# Reading an antibody interface on ribosomal protein uS19c

A helical glutamine, cradled by heavy-chain loops, was the most distinctive residue of this site on small ribosomal subunit protein uS19c from *Phaeodactylum tricornutum*. The binder was an antibody Fv. Every structure and binding outcome here came from prediction, and none was measured.

Target sequence: MPRSLKKSPFVAYHLLKKINQMNKAGKKDTITTWSRSSTILPSMIGFTIAVYNGKQHVPIFISDQLVGHKLGEFVSTRNFRTHIKADRKTKR

Starting design: VH: QVQLVQSGAEVKKPGASVKVSCKASGYTFLDYGIHWVRQAPGQGLEWMGRIAPRYGKTKYAPRLQDRVTMTRDTSTSTVYMELSSLRSEDTAVYYCARIQSSSPKAYWGQGTTVTVSS VL: DVVMTQSPLSLPVTLGQPASISCKSSQSLLYSNGNNYLHWFQQRPGQSPRRLIYKASNRDSGVPDRFSGSGSGTDFTLKISRVEAEDVGVYYCMQSFSAYNTFGQGTRLEIK

This is the structural model for those sequences.
Amino acid sequence: MPRSLKKSPFVAYHLLKKINQMNKAGKKDTITTWSRSSTILPSMIGFTIAVYNGKQHVPIFISDQLVGHKLGEFVSTRNFRTHIKADRKTKR
Amino acid sequence: QVQLVQSGAEVKKPGASVKVSCKASGYTFLDYGIHWVRQAPGQGLEWMGRIAPRYGKTKYAPRLQDRVTMTRDTSTSTVYMELSSLRSEDTAVYYCARIQSSSPKAYWGQGTTVTVSS
Amino acid sequence: DVVMTQSPLSLPVTLGQPASISCKSSQSLLYSNGNNYLHWFQQRPGQSPRRLIYKASNRDSGVPDRFSGSGSGTDFTLKISRVEAEDVGVYYCMQSFSAYNTFGQGTRLEIK
Repeated sequence: MPRSLKKSPFVAYHLLKKINQMNKAGKKDTITTWSRSSTILPSMIGFTIAVYNGKQHVPIFISDQLVGHKLGEFVSTRNFRTHIKADRKTKR
Repeated sequence: QVQLVQSGAEVKKPGASVKVSCKASGYTFLDYGIHWVRQAPGQGLEWMGRIAPRYGKTKYAPRLQDRVTMTRDTSTSTVYMELSSLRSEDTAVYYCARIQSSSPKAYWGQGTTVTVSS
Repeated sequence: DVVMTQSPLSLPVTLGQPASISCKSSQSLLYSNGNNYLHWFQQRPGQSPRRLIYKASNRDSGVPDRFSGSGSGTDFTLKISRVEAEDVGVYYCMQSFSAYNTFGQGTRLEIK
């Protein structure tokens, strides 16, 4: 497989638009998004982005160390946290 | 006071693996990424990768991604870099570094010499 | 990969004179927040590298003001207004625009 030389990372338009607007205004308000597939860019550092996990928006503070990862990597999807299907989780 | 202290020099044979440690102190370990950079004798700096200690997430230089693994131990504030299938061209000084574009100061370990000889 | 190209690779300079090092990237390093994710490092003989400049023009804490960085997009310059003996070493640019960082090949500064 060839190296990905020319492909830009995916970022949802609404997210990029909000980041650009807030940078222009000098603001760092929390941004909500449903886009788990968006890649964290350096321009997002210092923002808190609340990412939908199937149930609620989970806030993620964006630091340098997260750049290049997708937002969905930092929120878990719904799992069996209720009383019945937790047998695999008891292994520590 | 921020410190990054690396493990000592290593001599390895081709085909072996090496694991270099980098112990961080003087700051909140989970809040800052750690980079690994190497320098072969007489050569320039080569970025190897980065680890995000809070999440254990990594990014590796594409040229090395099949052979490099970075891990951390949050209880000891230590990151590790393991390079497998060593070759003579892997002979280098290996540095860990706390480098961020959002911080006015970068910090480097003292370097670890790894020598790969047949 | 973002390719970083430095020039010159070797830079002999007379003490007290200015020095200038160029770094060019294969793609723009400028994001919409106005920042260029280009950084400059110095490595003195026998020492670990030291960052001098971050985001093109910001000096690291403790770096003398004779060092300055400029440029945007693809073209960047590190300047030393008056070279001192302690400035001998190799200078590297590095980009963090991509999650996969890359260094330039280095510029060796020598006193002639």

H: and L: mark the binder's heavy and light chains, each numbered sequentially, and target residues carry no prefix. That glutamine, Gln65, initially met CDR-H1 and CDR-H2, while CDR-H3 hydrogen-bonded to Asp64 and CDR-L1 covered Leu41, Pro42 and Ser43. Each step mutated the incumbent, meaning the best design so far.

## Step 1. H:glutamine 100 to lysine, L:serine 32 to lysine

H:Gln100 in CDR-H3 had packed against Asp64 and hydrogen-bonded to it, and L:Ser32 in CDR-L1 had hydrogen-bonded to Asn20. With both lysines in place, predicted binding was greatly reduced, and the incumbent stayed.

No reliable pose emerged. The long side chains may have disrupted close polar contacts, but neither could be blamed alone.

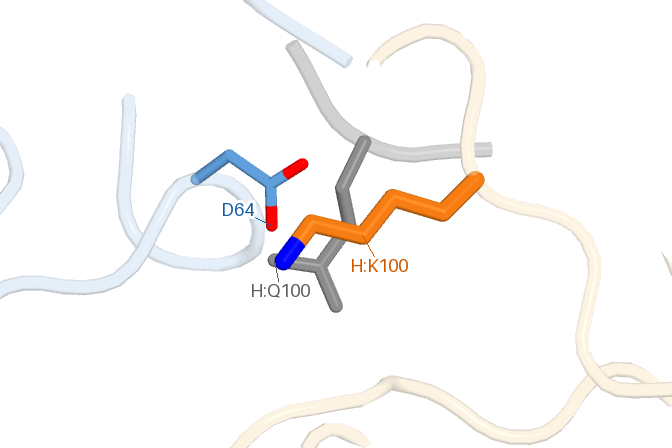
H:glutamine 100 to lysine beside Asp64, with the old side chain gray, the new one orange and the target blue. Each close-up shows one of several predicted models, with close polar atoms joined by dashes; some don't hold up in repeat predictions, and the text doesn't count them.

## Step 2. H:tyrosine 32 to glutamate

H:Tyr32 in CDR-H1 had only grazed Gln65. Modelled engagement by the glutamate variant waned, so it was dropped.

Glutamate also grazed Gln65, but H:Arg50 lost its packing there and H:Arg54 approached the like-charged Arg88, while new packing appeared on Phe80 and Leu5. The aromatic ring perhaps supported the surrounding loops.

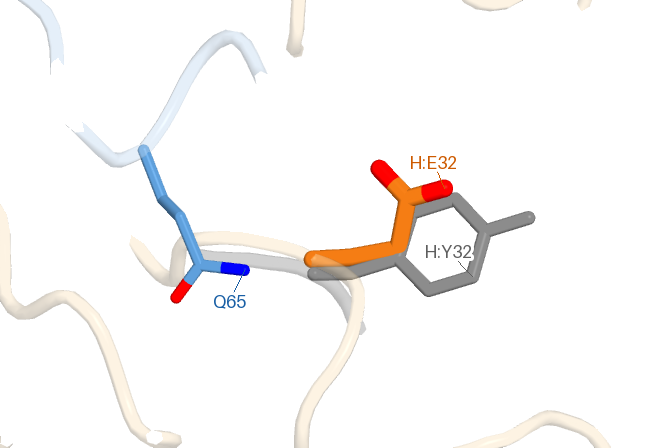
H:tyrosine 32 to glutamate, with Gln65.

## Step 3. H:arginine 54 to lysine, L:phenylalanine 97 to tyrosine

H:Arg54 in CDR-H2 had brushed Gln65, and L:Phe97 in CDR-L3 had brushed Pro42. Compared with the incumbent, the pair was predicted to enhance affinity, and both mutations were carried forward.

These conservative changes kept a positive charge and an aromatic ring. Both contacts remained marginal, leaving the gain unexplained.

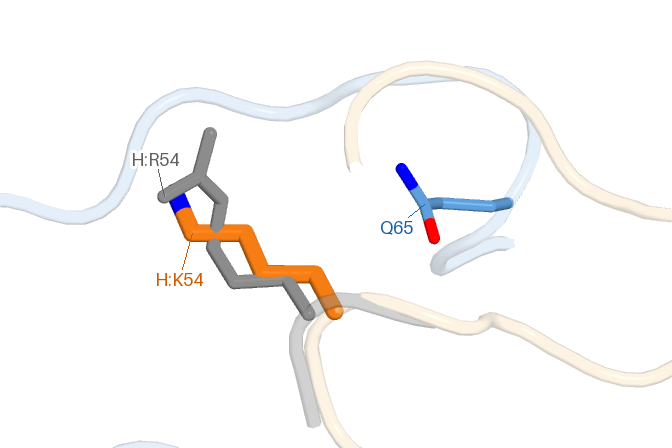
H:arginine 54 to lysine, with Gln65.

## Step 4. H:leucine 30 to serine, L:tyrosine 31 to tryptophan, L:tyrosine 37 to methionine

The backbone of H:Leu30 in CDR-H1 had hydrogen-bonded to Gln65. In CDR-L1, L:Tyr31 had covered Leu41, Pro42 and Ser43, and L:Tyr37 had rested on Pro42. With the incumbent as the baseline, the mutations lowered computed affinity and were discarded.

Those contacts all survived. Elsewhere, H:Gln65 hydrogen-bonded to Arg3, and H:Lys59 neared Lys6. Repulsion between the lysines or a poorer fit over Pro42 may have contributed.

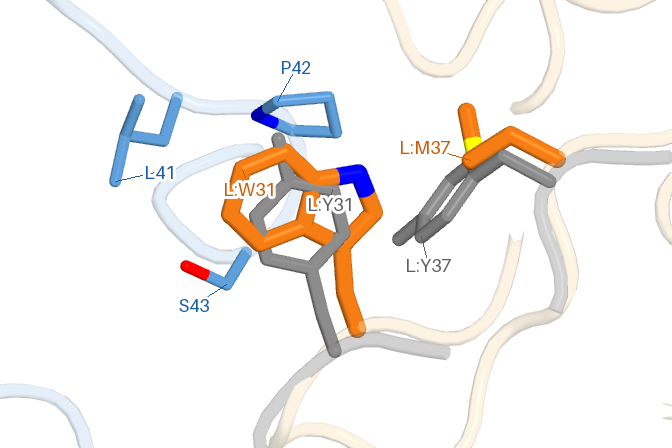
L:tyrosine 31 to tryptophan and L:tyrosine 37 to methionine, with Leu41, Pro42 and Ser43.

## Step 5. H:glycine 33 to threonine, H:alanine 52 to threonine

H:Gly33 in CDR-H1 had scarcely reached Gln65, whereas H:Ala52 in CDR-H2 had packed against it. The threonines slightly weakened predicted affinity and were not kept.

Gln65 gained contacts from H:Lys54 and H:Tyr55, but H:Ser101 lost its hydrogen bonding to Asp64. Added branched bulk around Gln65 may have shifted the neighbouring loop.

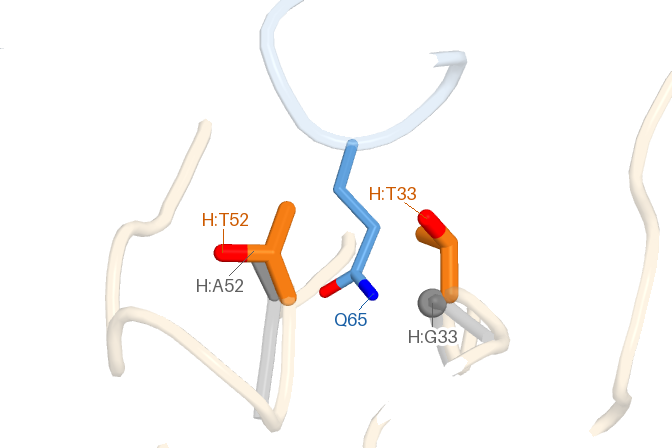
H:alanine 52 to threonine and H:glycine 33 to threonine near Gln65, with the old binder overlaid on the new pose.

## Step 6. H:lysine 54 to glutamate, L:leucine 30 to valine

H:Lys54 had skimmed Gln65, and L:Leu30 in CDR-L1 had made no lasting contact. With both mutations applied, modelled binding was roughly maintained, and the incumbent stood.

H:Glu54 formed a salt bridge with Arg88, packed on Lys85 and made a backbone hydrogen bond to Arg81. H:Asp31 also paired with Arg88, while H:Tyr55 left Leu66. An acid suited the target's basic tail chemically, but the added contacts brought no net benefit.

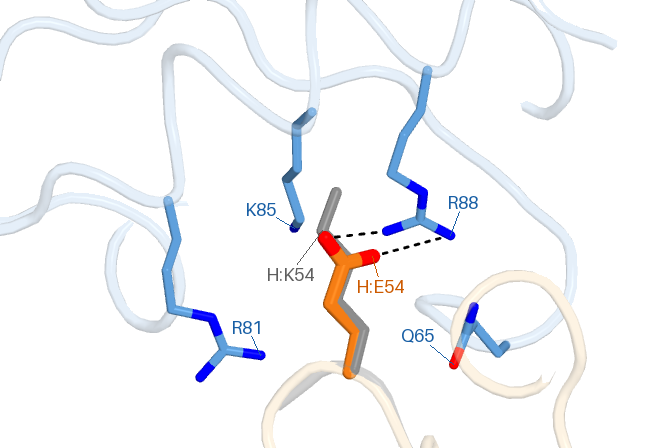
H:lysine 54 to glutamate near Gln65, Arg81, Lys85 and Arg88, with the old binder overlaid on the new pose.

## Step 7. H:tyrosine 32 to threonine, L:tyrosine 31 to leucine

H:Tyr32 had lain at the edge of Gln65, and L:Tyr31 had spanned Leu41 to Ser43. Predicted engagement by this variant waned, and it was set aside.

H:Thr32 still grazed Gln65, and L:Leu31 kept Pro42 and Ser43 but missed Leu41. H:Ser102 lost its hydrogen bond to Asp64. Removing the H:Tyr32 ring may again have been costly, although this step did not isolate it.

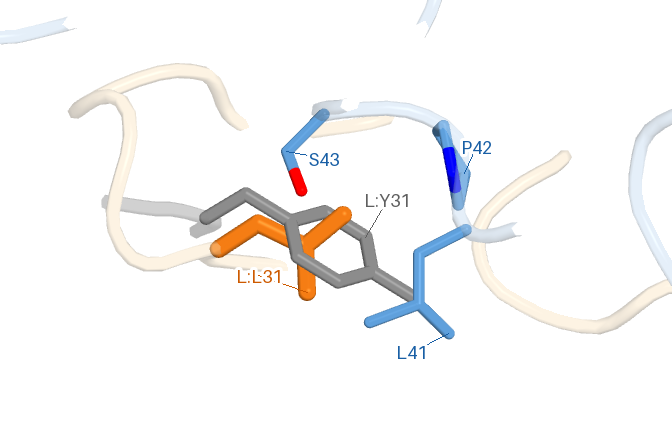
L:tyrosine 31 to leucine, with Leu41, Pro42 and Ser43.

## Step 8. H:threonine 58 to alanine, H:serine 102 to threonine, L:tyrosine 100 to proline

H:Thr58 in CDR-H2 had brushed His69, H:Ser102 in CDR-H3 had hydrogen-bonded to Asp64, and L:Tyr100 in CDR-L3 had lacked a consistent partner. The combination was predicted to roughly preserve affinity and was not adopted.

H:Thr102 retained a hydroxyl and bonded to Asp64 through both side chain and backbone. H:Lys57 lost His69 and its salt bridge to Glu73, while H:Arg72 gained one to Asp87. These changes possibly offset each other.

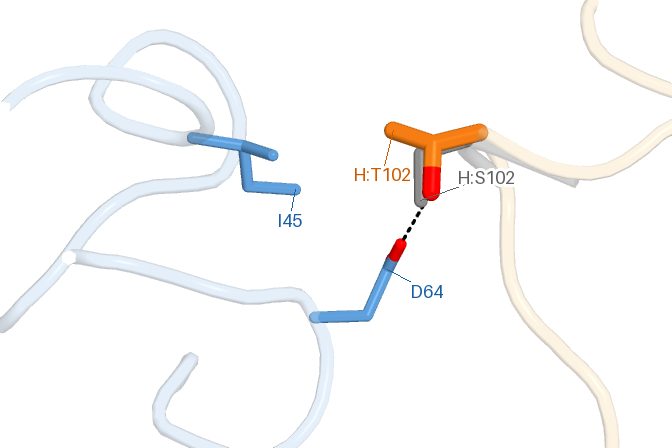
H:serine 102 to threonine near Ile45 and Asp64, with the old binder overlaid on the new pose.

## Step 9. H:leucine 30 to serine, H:lysine 59 to tyrosine

H:Leu30 had held Gln65 through its backbone. H:Lys59 in CDR-H2 had hydrogen-bonded to the Gly68 backbone and lain against Gly68 and His69. Relative to the incumbent, the pair sharply lowered computed affinity and was rejected.

The binder could not be placed with confidence. Serine had preserved the backbone bond in step 4, so suspicion fell, without proof, on replacing a flexible amine-tipped chain with a rigid ring.

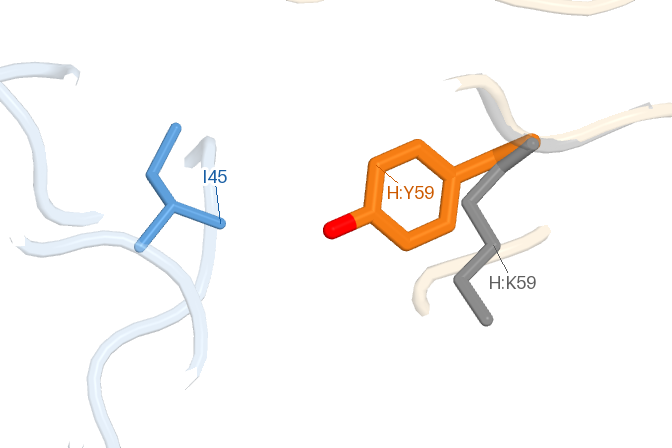
H:lysine 59 to tyrosine, with Ile45 drawn and the old binder overlaid on the new pose.

## Step 10. H:lysine 54 to glutamate, H:tyrosine 55 to phenylalanine, H:glutamine 100 to aspartate

H:Lys54 had grazed Gln65, its neighbour H:Tyr55 had packed against Leu66 and Phe74, and H:Gln100 by now simply rested on Asp64. The mutations left expected affinity about as it was, and the incumbent remained.

H:Glu54 touched Lys89. H:Phe55 kept the hydrophobic patch and added His83, suggesting that the ring mattered more than the hydroxyl. H:Asp100 sat against the like-charged Asp64, which lost hydrogen bonds from H:Ser102 and the H:Ser101 backbone.

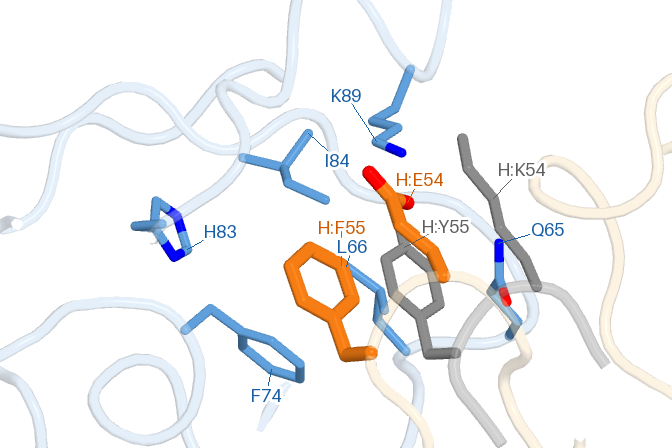
H:tyrosine 55 to phenylalanine and H:lysine 54 to glutamate, with Gln65, Leu66, Phe74, His83 and Lys89.

## Step 11. H:threonine 58 to tyrosine

H:Thr58 had made only glancing contact with His69. With tyrosine there, predicted binding was essentially maintained, and the incumbent was retained.

The larger ring still only brushed His69, so this position probably contributed little directly. H:Tyr55 and H:Arg72 gained hydrogen bonds to the tail, while L:Asn33 left Asn23.

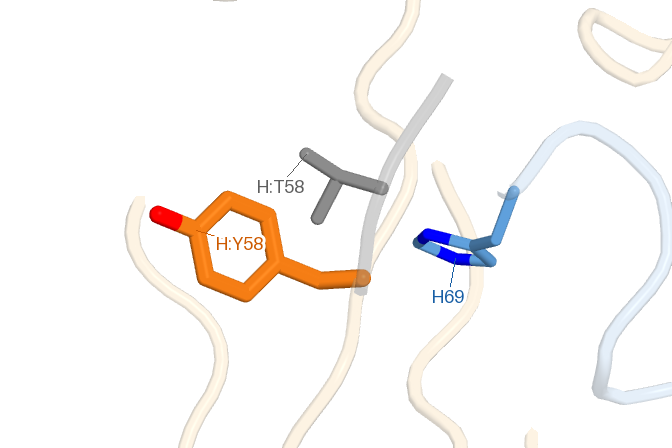
H:threonine 58 to tyrosine, with His69.

## Step 12. H:lysine 57 to leucine, H:glutamine 100 to asparagine

H:Lys57 in CDR-H2 had lain across His69 and Phe74 and formed a salt bridge with Glu73. H:Gln100 had leaned on Asp64. Modelled engagement persisted nearly unchanged, and neither mutation was kept.

Both replacements preserved the packing, although the salt bridge and the H:Ser102 bond to Asp64 disappeared, and L:Tyr100 gained a hydrogen bond to Lys7. The hydrocarbon stem of H:Lys57 may have mattered more than its charge.

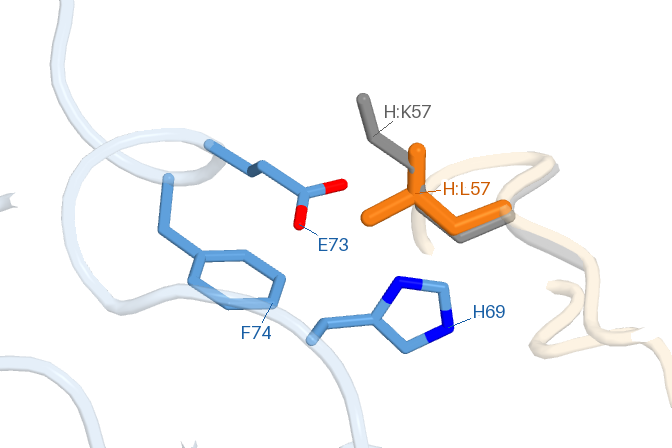
H:lysine 57 to leucine, with His69, Glu73 and Phe74.

## Step 13. H:glutamine 100 to tyrosine

H:Gln100 had packed against Asp64 alone. Compared with the incumbent, tyrosine was predicted to reduce affinity and was dropped.

The ring reached Ser63 as well as Asp64, and L:Ala99 met Val67, but H:Ser102 lost its hydrogen bond. That bond had also vanished in neutral steps, so excess bulk seemed the likelier cause.

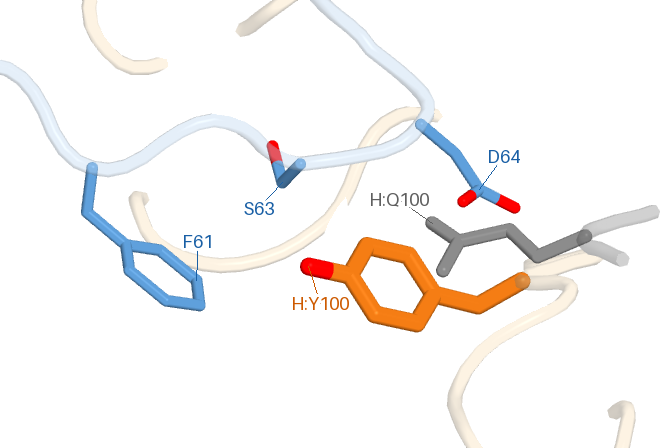
H:glutamine 100 to tyrosine, with Phe61, Ser63 and Asp64.

## Step 14. H:threonine 58 to alanine, H:serine 102 to threonine, L:tyrosine 31 to glutamine

H:Thr58 had skimmed His69, H:Ser102 had bonded to Asp64, and L:Tyr31 had covered Leu41 to Ser43. Against the incumbent, the combination raised computed affinity, and all three mutations were carried forward.

L:Gln31 packed on Pro42 and Ser43 and hydrogen-bonded to both the backbone and side chain of Ser43. H:Ala58 brushed His69, H:Thr102 only grazed Ile45 and Asp64, L:Ala99 met Gly68, and H:Lys57 lost His69 and Glu73. The same heavy-chain mutations had appeared in the neutral step 8, which pointed toward the new amide, although the proline in that step prevented a clean comparison.

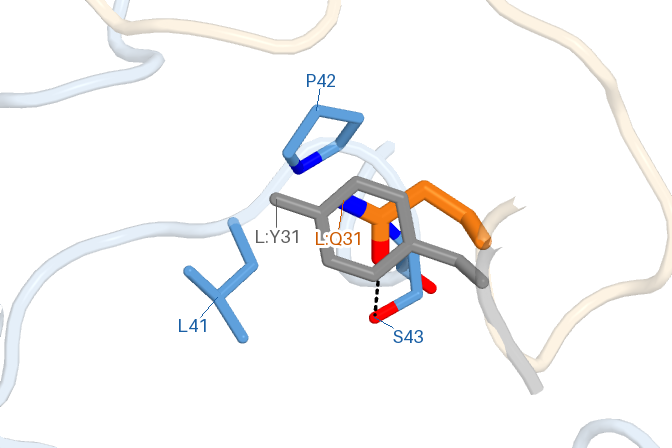
L:tyrosine 31 to glutamine, with Leu41, Pro42 and Ser43.

## Step 15. H:glutamine 100 to aspartate

H:Gln100 had still rested on Asp64. Aspartate slightly improved predicted affinity and was kept.

H:Asp100 packed against Asp64 despite their like charges, while H:Arg50 lost its packing on Gln65 and H:Ser101 its backbone bond to Asp64. These contacts did not explain the gain. A preference for short side chains would fit the series, since variants with aspartate or asparagine were tolerated and those with lysine or tyrosine fared worse.

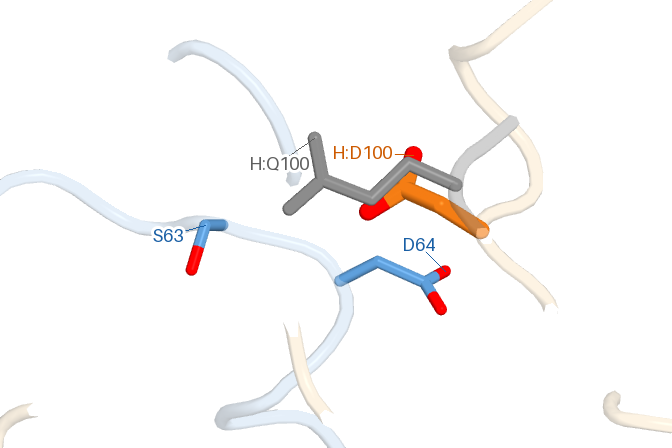
H:glutamine 100 to aspartate, with Ser63 and Asp64.

## The final design

The best design overall came from step 15: VH: QVQLVQSGAEVKKPGASVKVSCKASGYTFLDYGIHWVRQAPGQGLEWMGRIAPKYGKAKYAPRLQDRVTMTRDTSTSTVYMELSSLRSEDTAVYYCARIDSTSPKAYWGQGTTVTVSS VL: DVVMTQSPLSLPVTLGQPASISCKSSQSLLQSNGNNYLHWFQQRPGQSPRRLIYKASNRDSGVPDRFSGSGSGTDFTLKISRVEAEDVGVYYCMQSYSAYNTFGQGTRLEIK

It carried H:Lys54, H:Ala58, H:Asp100, H:Thr102, L:Gln31 and L:Tyr97. Its predicted binding was far better than that of the starting design, and its interface was modelled with confidence.

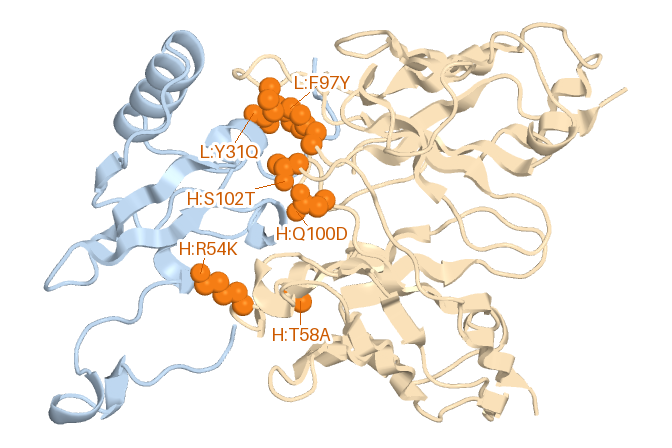
The whole final complex, with the target pale blue, the binder pale orange and side chains that differ from the start as orange spheres.

## What the target wanted

The predictions favored a binder that held Gln65 with the backbones of H:Leu30 and H:Asp31 and the small H:Ala52, and met Asp64 with a short side chain at H:100 and the hydroxyl of H:Ser101. Long hydrogen-bond donors, H:Arg50 and H:Lys59, reached the backbones of Val67 and Gly68. An aromatic ring at H:55 covered Leu66 and Phe74, with an aliphatic stretch at H:57 also on Phe74. On the light chain, the favored design placed a glutamine at L:31 against Ser43, L:Tyr37 on Pro42, and the small polar L:Ser32 and L:Asn33 by Asn20 and Asn23.

The predictions argued most directly against tyrosine at H:100 and glutamate in place of H:Tyr32. Combined mutations also cast doubt on replacing H:Lys59, L:Ser32 or L:Tyr37, on tryptophan or leucine at L:31 and, mildly, on crowding Gln65. Extra contacts with the basic tail brought no predicted advantage.